Improving a nanobody against a HicB family antitoxin

The site on this target posed a mixed chemical problem. A helix crowded with carboxylates lay beside β-strands carrying small nonpolar and uncharged polar side chains, with more acidic residues in the loops. Burying a carboxylate costs it its water, and a binder must repay that cost while also fitting the neighboring surface.

The target was a type II toxin-antitoxin system HicB family antitoxin from a Burkholderiales bacterium, possibly just one domain of it: MERFEYAVKLATAEEGGFVVTCRDLPQLVTQGEDEADALKEAVDAMDEVFAAYMLQGMTFPAPTKAKRGERLVAPPAETVAKAALYVAMREAGITKVQLAKKLGVDEKEVRRLLDPHYGSKLPRIAQAIDALGHRLVIGLETA

The starting binder was a 113-residue nanobody: DVQLQASGGGSVQAGGSLRLSCVASQNLSRFGLMGWYRQVPGSQRERVALIRGERTKYAGSVEGRFTISRDNAKNSIYLQMNNLKPEDSAVYYCRAVGPSMYWGQGTQVTVSS

Computed backbone of the complex, before any changes:
């Protein structure tokens, strides 16, 4: 089961607040005034990193296990769903045109499903994942 | 090792403008997060403005008056400070965060009433 969560390190800053980094996503760096603000900024930063990976055709690294004191962070749920579709497409080795043909839709609709800044309905993303031989699973875990 | 050189400070009357510059000795693309901070003697250093990619964030006290920008081709970040007030007087520091964290040496801004 693929997970789109990464461990982040919150380091206390000399001036107060926290600097946030992620060893699995070296591009991820941000800062918050307190722990809650830092985690909120980490979600936004991770959303930006996910978008960059998808737009540049990069491979998402396997998440490493959180070390003591680290926090697990994911981007917004819609971005996670789109990242799942992106990974499913790469594993299948098919193009956006080929996926559009499988779904009976215009290629621009597939581009929208993969665009993390375009609002897409979850059933449409899940349908595309299903067409690739994967199943989108949504779970509830204690925080 | 990276050195950050801040400049553009000085004395100005209230209502005036200043533009701070921070030039890095190495390629700024290595730093995902950059910003400006300020410190009044006897107080903690406070965050003024941050930039991460295209996202900017400002302290409430400067929002609408200050603008942070980044020019990777010139290895520089800037802080445009408009409608300056006496309470903006401080030493301003730039900061770059990436694999390591660096501070500039600071530049004095003095706003007289």
């Amino acid at each position: 089961m693929e997970r789109f969560e990464y461990a982040v390190k919150l380091a206390t800053a000399e001036e107060g607040g926290f600097v946030v980094t992620c060893r699995d996503l070296p591009q991820l760096v941000t800062q918050g005034e307190d722990e809650a603000d830092a985690l909120k900024e980490a979600v936004d930063a991770m959303d930006e990193v996910f978008a960059a990976y998808m737009l540049q055709g990069m491979t998402f690294p396997a998440p490493t296990k959180a070390k003591r004191g680290e926090r697990l962070v994911a981007p917004p749920a819609e971005t996670v769903a789109k990242a799942a579709l992106y990974v499913a497409m790469r594993e299948a080795g098919i193009t956006k045109v080929q996926l559009a043909k499988k779904l009976g839709v215009d290629e621009k609709e597939v581009r929208r499903l993969l665009d993390p800044h375009y609002g897409s309905k979850l059933p449409r993303i899940a349908q595309a994942i299903d067409a690739l031989g994967h199943r989108l699973v949504i779970g509830l875990e204690t925080a | 090792d990276v050195q950050l050189q801040a400049s553009g400070g000085g004395s100005v009357q209230a209502g005036g403008s200043l533009r701070l510059s921070c030039v890095a000795s190495q390629n700024l693309s290595r730093f995902g997060l950059m910003g400006w901070y300020r410190q009044v003697p006897g107080s903690q250093r406070e965050r003024v403005a941050l930039i991460r990619g295209e996202r900017t964030k400002y302290a409430g006290s400067v929002e609408g008056r200050f603008t942070i920008s980044r020019d990777n081709a010139k290895n520089s970040i800037y802080l445009q400070m408009n409608n300056l007030k006496p309470e903006d007087s401080a030493v301003y520091y730039c900061r770059a965060v990436g694999p390591s964290m660096y501070w500039g040496q600071g530049t004095q801004v003095t706003v007289s009433s």

Nothing here was made or tested; all structures and outcomes were computed. Residues are numbered sequentially along each chain, not by an antibody scheme. A script chose the mutations, and each variant was compared with its parent, the best design up to that point. The starting nanobody could not be placed reliably on the target.

The short version for R52S/R55H/R95F: likely worse binding. This variant removed two arginines from CDR2 and one from CDR3, and like its parent it had no dependable pose. Losing positive charge could hurt against an acidic surface, but there were no contacts to check that against.

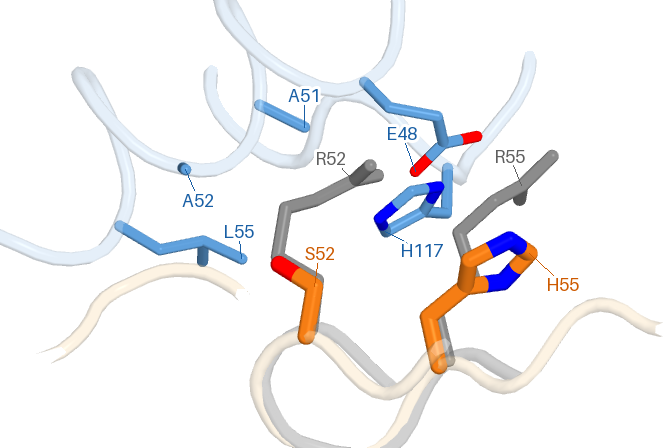
R52S and R55H near target Glu48, Ala52 and His117, with the parent overlaid on the variant's pose; in the close-ups, old side chains are gray, new ones orange and target residues blue. Each close-up shows one of several predicted models, with close polar atoms joined by dashes; some don't hold up in repeat predictions, and the text doesn't count them.

Honestly, L33M/R55K/R95Y/V97Q looked like a step backward in the prediction. Methionine made position 33 in CDR1 more flexible, lysine kept the charge at 55, and CDR3 gained a phenol and an amide in place of a cation and a small hydrophobe. The placement stayed uncertain, so the cause was unclear.

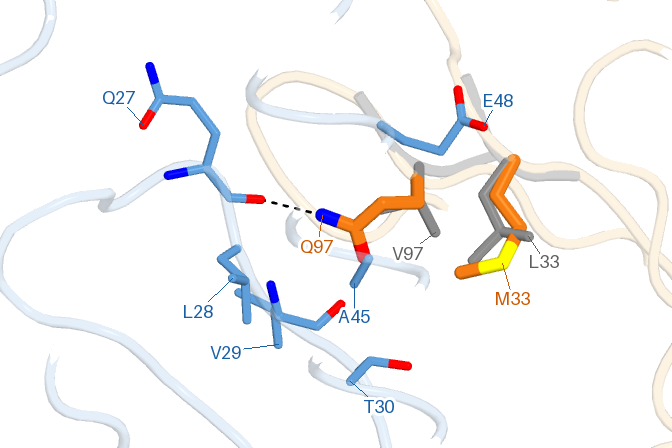
L33M and V97Q near target Gln27, Val29 and Thr30, with the parent overlaid on the variant's pose.

M101L was a predicted regression from the parent. It exchanged a flexible thioether in CDR3 for a branched side chain of similar size. The loss belonged to this mutation alone, although no trustworthy contacts were available to explain it.

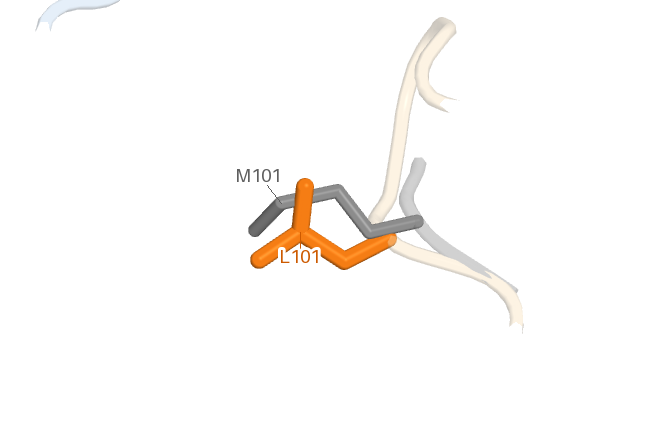
M101L, with the parent overlaid on the variant's pose and no target residue near enough to draw.

For G32M/R55S/R95Y/V97Y, the computed verdict was weaker binding. The variant added bulk to CDR1, put two aromatic rings in CDR3 and gave up two positive charges. The extra surface for burial did not produce a settled complex.

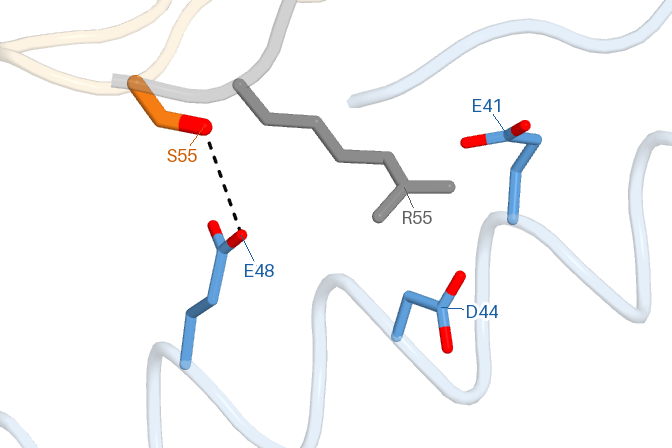
R55S with target Glu41, Asp44 and Glu48.

G32D/R52K/R95T looked like a setback in the model. An added carboxylate and a lost arginine made the binder less positive, plausibly a poor match for this target. With the pose still unresolved, that remained conjecture.

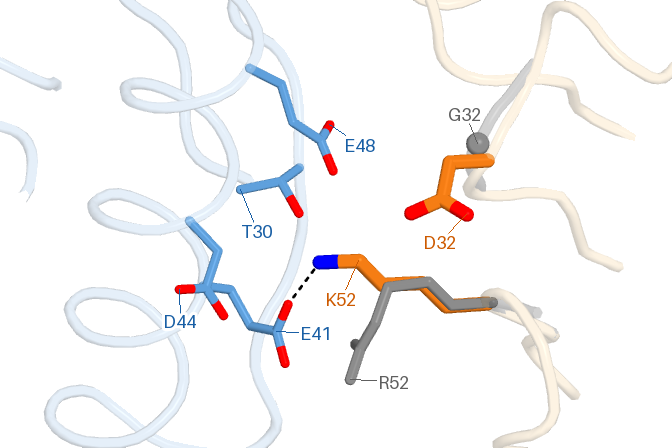
R52K and G32D near target Thr30, Glu41, Asp44 and Glu48, with the parent overlaid on the variant's pose.

L33F/L50F/R52K/R55K fell below the parent in predicted binding. Two leucines became aromatic, and two CDR2 arginines became lysines, which preserve charge but lack the flat guanidinium group and its wider hydrogen-bonding reach. No reliable pose emerged to show whether either change mattered, and the starting design remained the parent.

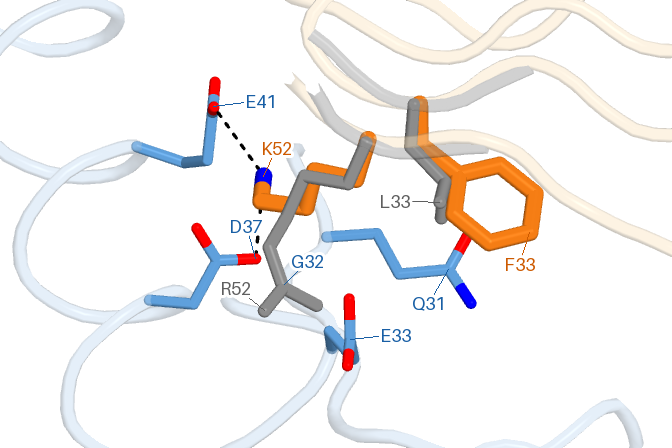
R52K and L33F near target Gln31, Glu33, Asp37 and Glu41, with the parent overlaid on the variant's pose.

In short, L33V/G53L/E54Y/G98S was predicted to bind far better. A well-defined complex appeared. Binder Val33 rested against Thr30 on a target strand, and Leu53 in CDR2 leaned on target Gln27. Binder Tyr54 lay against Glu48 and Ala52 of the helix, hydrogen-bonded to target Gln56, and used its backbone to bond to Glu48. Ser98 in CDR3 made no lasting contact.

Leucine offered packing surface that glycine lacks and may also have stiffened CDR2, but the four mutations arrived together and none could be credited separately. All were carried into the new parent.

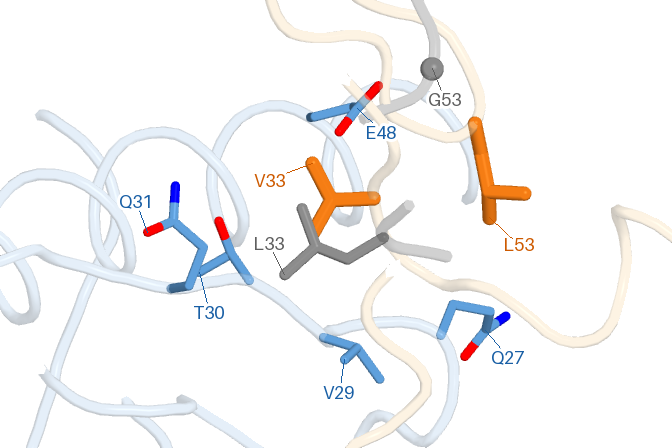
L33V and G53L with target Gln27, Val29, Thr30 and Glu48.

G32N/R55S/S98G looked like a long step backward in the prediction. The defined pose was lost. In the parent, binder Arg55 had formed salt bridges with target Asp44 and Asp47, hydrogen-bonded to the Asp44 backbone, lain against Asp47 and Glu48, and bonded to Glu48 through its own backbone. Serine is too short and lacks the charge to do all this. Binder Gly32 had only grazed target Val29 and Ser98 had no steady partner, so Arg55 was the likeliest loss, though not an isolated one.

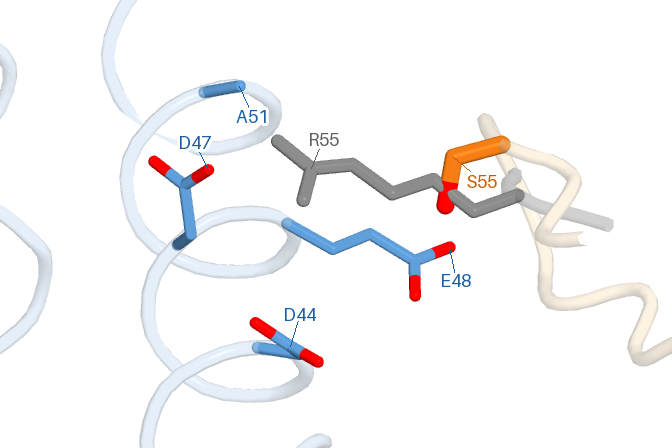
R55S with target Asp44, Asp47 and Glu48.

V33F/K57N/M101Y was a modelled regression from the parent. Binder Phe33 reached beyond target Thr30 to Val29 and Gln31, while Tyr101 kept methionine's contact with target Val19 and traded Ala13 for Glu14. In CDR2, the salt bridge from Lys57 to target Glu41 became a neutral hydrogen bond from Asn57.

The surroundings shifted too. Framework Arg47 switched from target Asp37 to Glu33, binder Arg52 gained a hydrogen bond to Thr30, binder Arg95 paired with Glu15 instead of resting on Gln31, and binder Val97 left Val19. Losing the lysine's charge may have outweighed the added packing, but these mixed changes did not settle it.

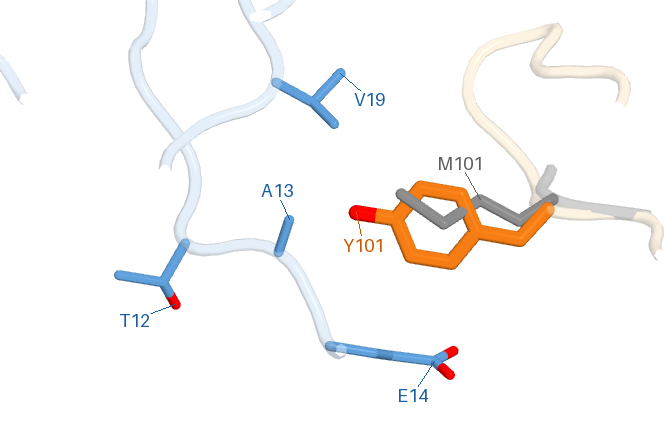
M101Y near target Ala13, Glu14 and Val19, with the parent overlaid on the variant's pose.

The upshot for V33L/Y54E/P99G: likely better binding. Two of these mutations restored starting residues. Binder Leu33 spanned target Val29, Thr30 and Gln31, where valine had reached only Thr30. Glu54 kept the backbone bond to target Glu48 but lost tyrosine's side-chain contacts, and Gly99 in CDR3 gave up proline's contact with target Thr21.

Nearby, binder Arg52 gained packing and a hydrogen bond with Thr30, and Leu53 reached Glu48. Binder Arg47 lost its bridge to Asp37, while Arg95 and Val97 lost packing against Gln31 and Val19, respectively. Better coverage of the strand may have helped, though phenylalanine had covered the same residues in a losing variant, and a more flexible CDR3 was another possibility. This variant became the parent.

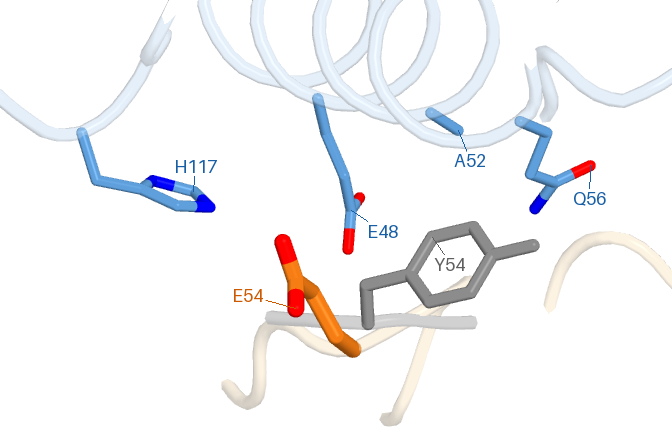
Y54E with target Glu48, Ala52 and Gln56.

Frankly, G32Q/R52L/R95D looked much worse in the model. The complex no longer held a clear pose. Binder Arg52 had bridged target Glu41, Asp44 and Glu48 while touching Thr30 and Ala45, linking helix and strand, and leucine could not supply those polar bonds. Binder Arg95 had paired with target Glu15 and hydrogen-bonded to Gln31, so aspartate there risked repulsion. Gln32 added bulk where glycine had just brushed target Gln27 and Val29. Any of the three could have contributed.

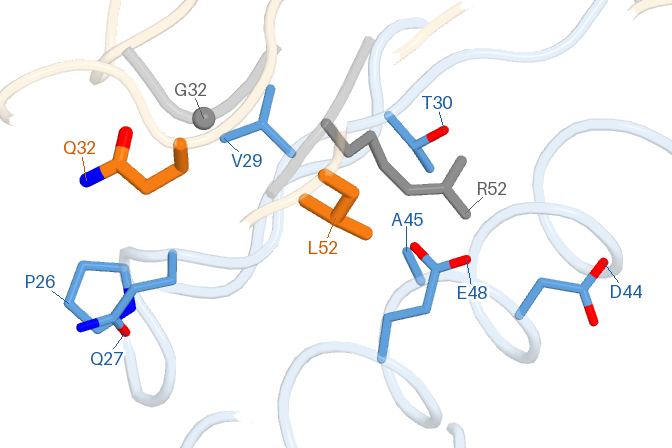
R52L and G32Q with target Gln27, Val29, Thr30, Asp44 and Glu48.

E54Y brought no real predicted change from the parent. Tyrosine regained packing against target Glu48 and Ala52, and the backbone hydrogen bond to Glu48 persisted. That suggested position 54 worked mainly through its main chain, and that E54Y had probably not driven the earlier large gain by itself. The parent kept Glu54.

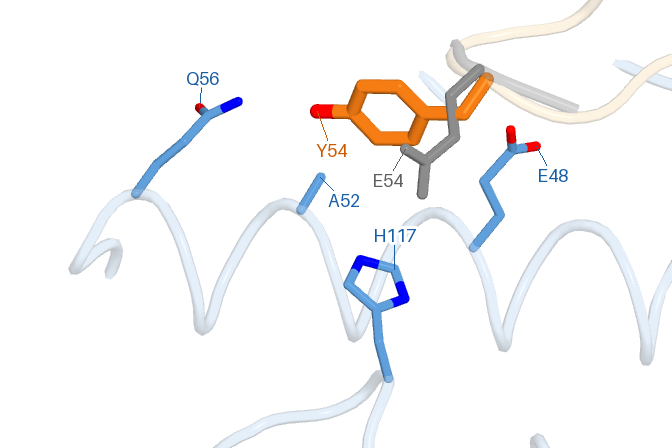
E54Y with target Glu48, Ala52 and Gln56.

The short version for R95G: likely much better binding. Removing this CDR3 side chain erased a salt bridge to target Glu15 and a hydrogen bond to Gln31, and glycine made no persistent contact. However, framework Arg47 now lay against Glu15, formed a salt bridge with it and hydrogen-bonded to the backbone of target Gly16. Binder Leu50 lost contact with Gln31, and Met101 with Val19.

Arg95 had perhaps crowded this region or competed with Arg47 for Glu15. A favorable-looking salt bridge can thus occupy space that another residue uses better. Earlier replacements at 95 had all kept a side chain and come with other mutations, so their losses did not contradict this reading. Gly95 was carried forward.

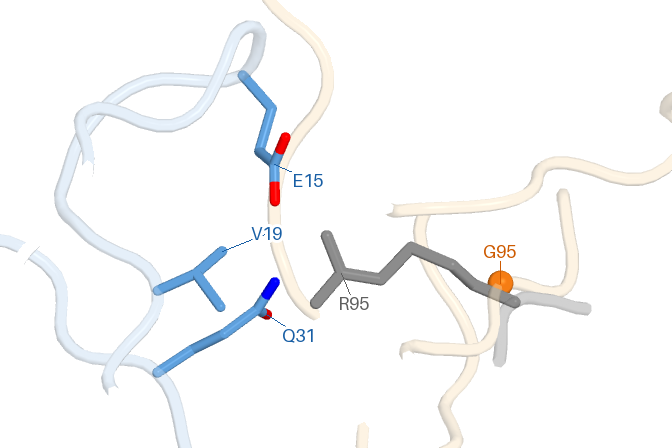
R95G with target Glu15, Val19 and Gln31.

R55S on its own looked like a severe step backward in the prediction. Binder Ser55 managed only a hydrogen bond to target Glu48, and arginine's salt bridges to Asp44 and Asp47 vanished with its packing along the helix. Binder Arg52 also lost its bridge to Asp44, and framework Trp103 its hydrogen bond to target Glu14. The long cationic side chain appeared to anchor the helix and steady contacts beyond its own.

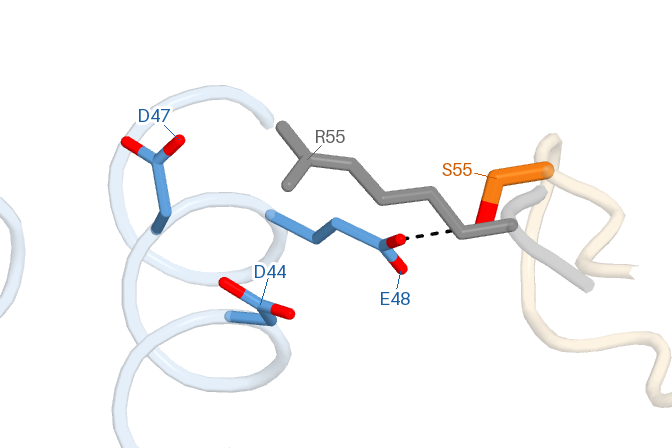
R55S with target Asp44, Asp47 and Glu48.

G32N/L33V/R55D was a large computed regression from the parent. No dependable pose survived. Aspartate put negative charge where binder Arg55 had engaged target Asp44, Asp47 and Glu48, valine shortened the side chain covering target Val29 through Gln31, and asparagine enlarged Gly32. Valine had been tolerated before and losing Arg55 alone had been costly, so the charge reversal was the leading suspect.

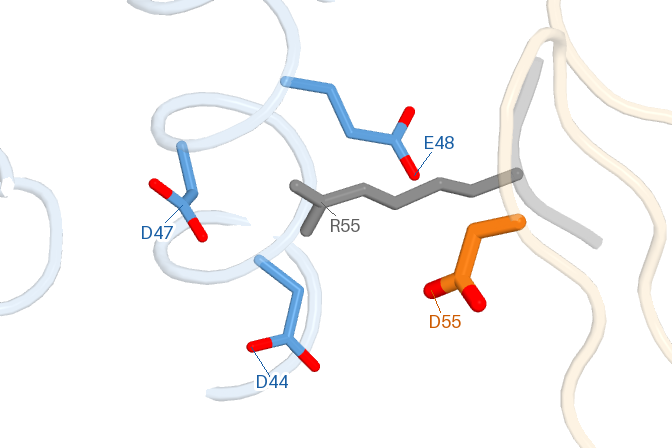
R55D with target Asp44, Asp47 and Glu48.

The best design overall was the R95G variant, which differed from the start by G53L/R95G/G98S/P99G. It had a confidently modelled interface and was predicted to bind far better than the starting nanobody: DVQLQASGGGSVQAGGSLRLSCVASQNLSRFGLMGWYRQVPGSQRERVALIRLERTKYAGSVEGRFTISRDNAKNSIYLQMNNLKPEDSAVYYCGAVSGSMYWGQGTQVTVSS

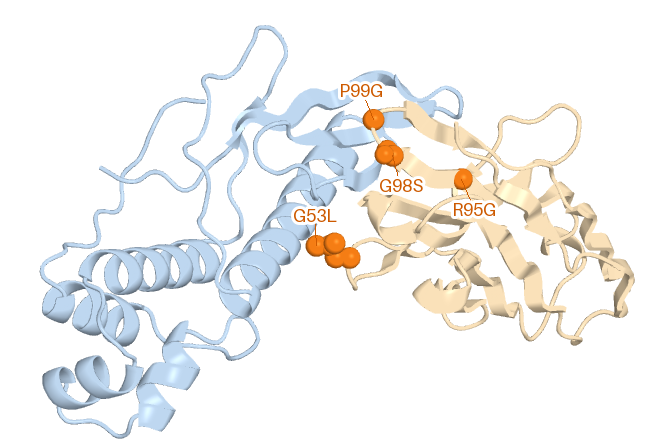
The final complex, with the target pale blue, the binder pale orange and side chains that differ from the start as orange spheres.

The predictions favored long cationic side chains in CDR2 facing the acidic helix. Binder Arg55, against target Asp44 and Asp47, had the most direct support. Arg52, against Glu41, Asp44 and Glu48, and Lys57, against Asp37 and Glu41, were supported by their contacts and by losses in combined variants.

Beside these charges, the models favored aliphatic packing, with binder Leu33 across target Val29 to Gln31, Leu53 against Gln27, Glu48 and Val49, and Val97 against Val29. Position 54 accepted tyrosine or glutamate, even with the latter near target Glu48. The framework also carried the interface: Arg47 engaged target Glu15, Gly16, Gln31 and Glu33, Tyr37 bonded to Gln31, and Gln44 and Trp103 met the loop at Glu14 and Glu15. Glycine at 95 seemed to leave room for this arrangement.

The predictions argued against shortening Arg55, reversing its charge or restoring arginine at 95. More tentatively, they discouraged neutralizing positions 52 and 57 or enlarging Gly32, changes tried only alongside others. Positive charge was favored where it fitted the target's carboxylates without getting in a neighbor's way.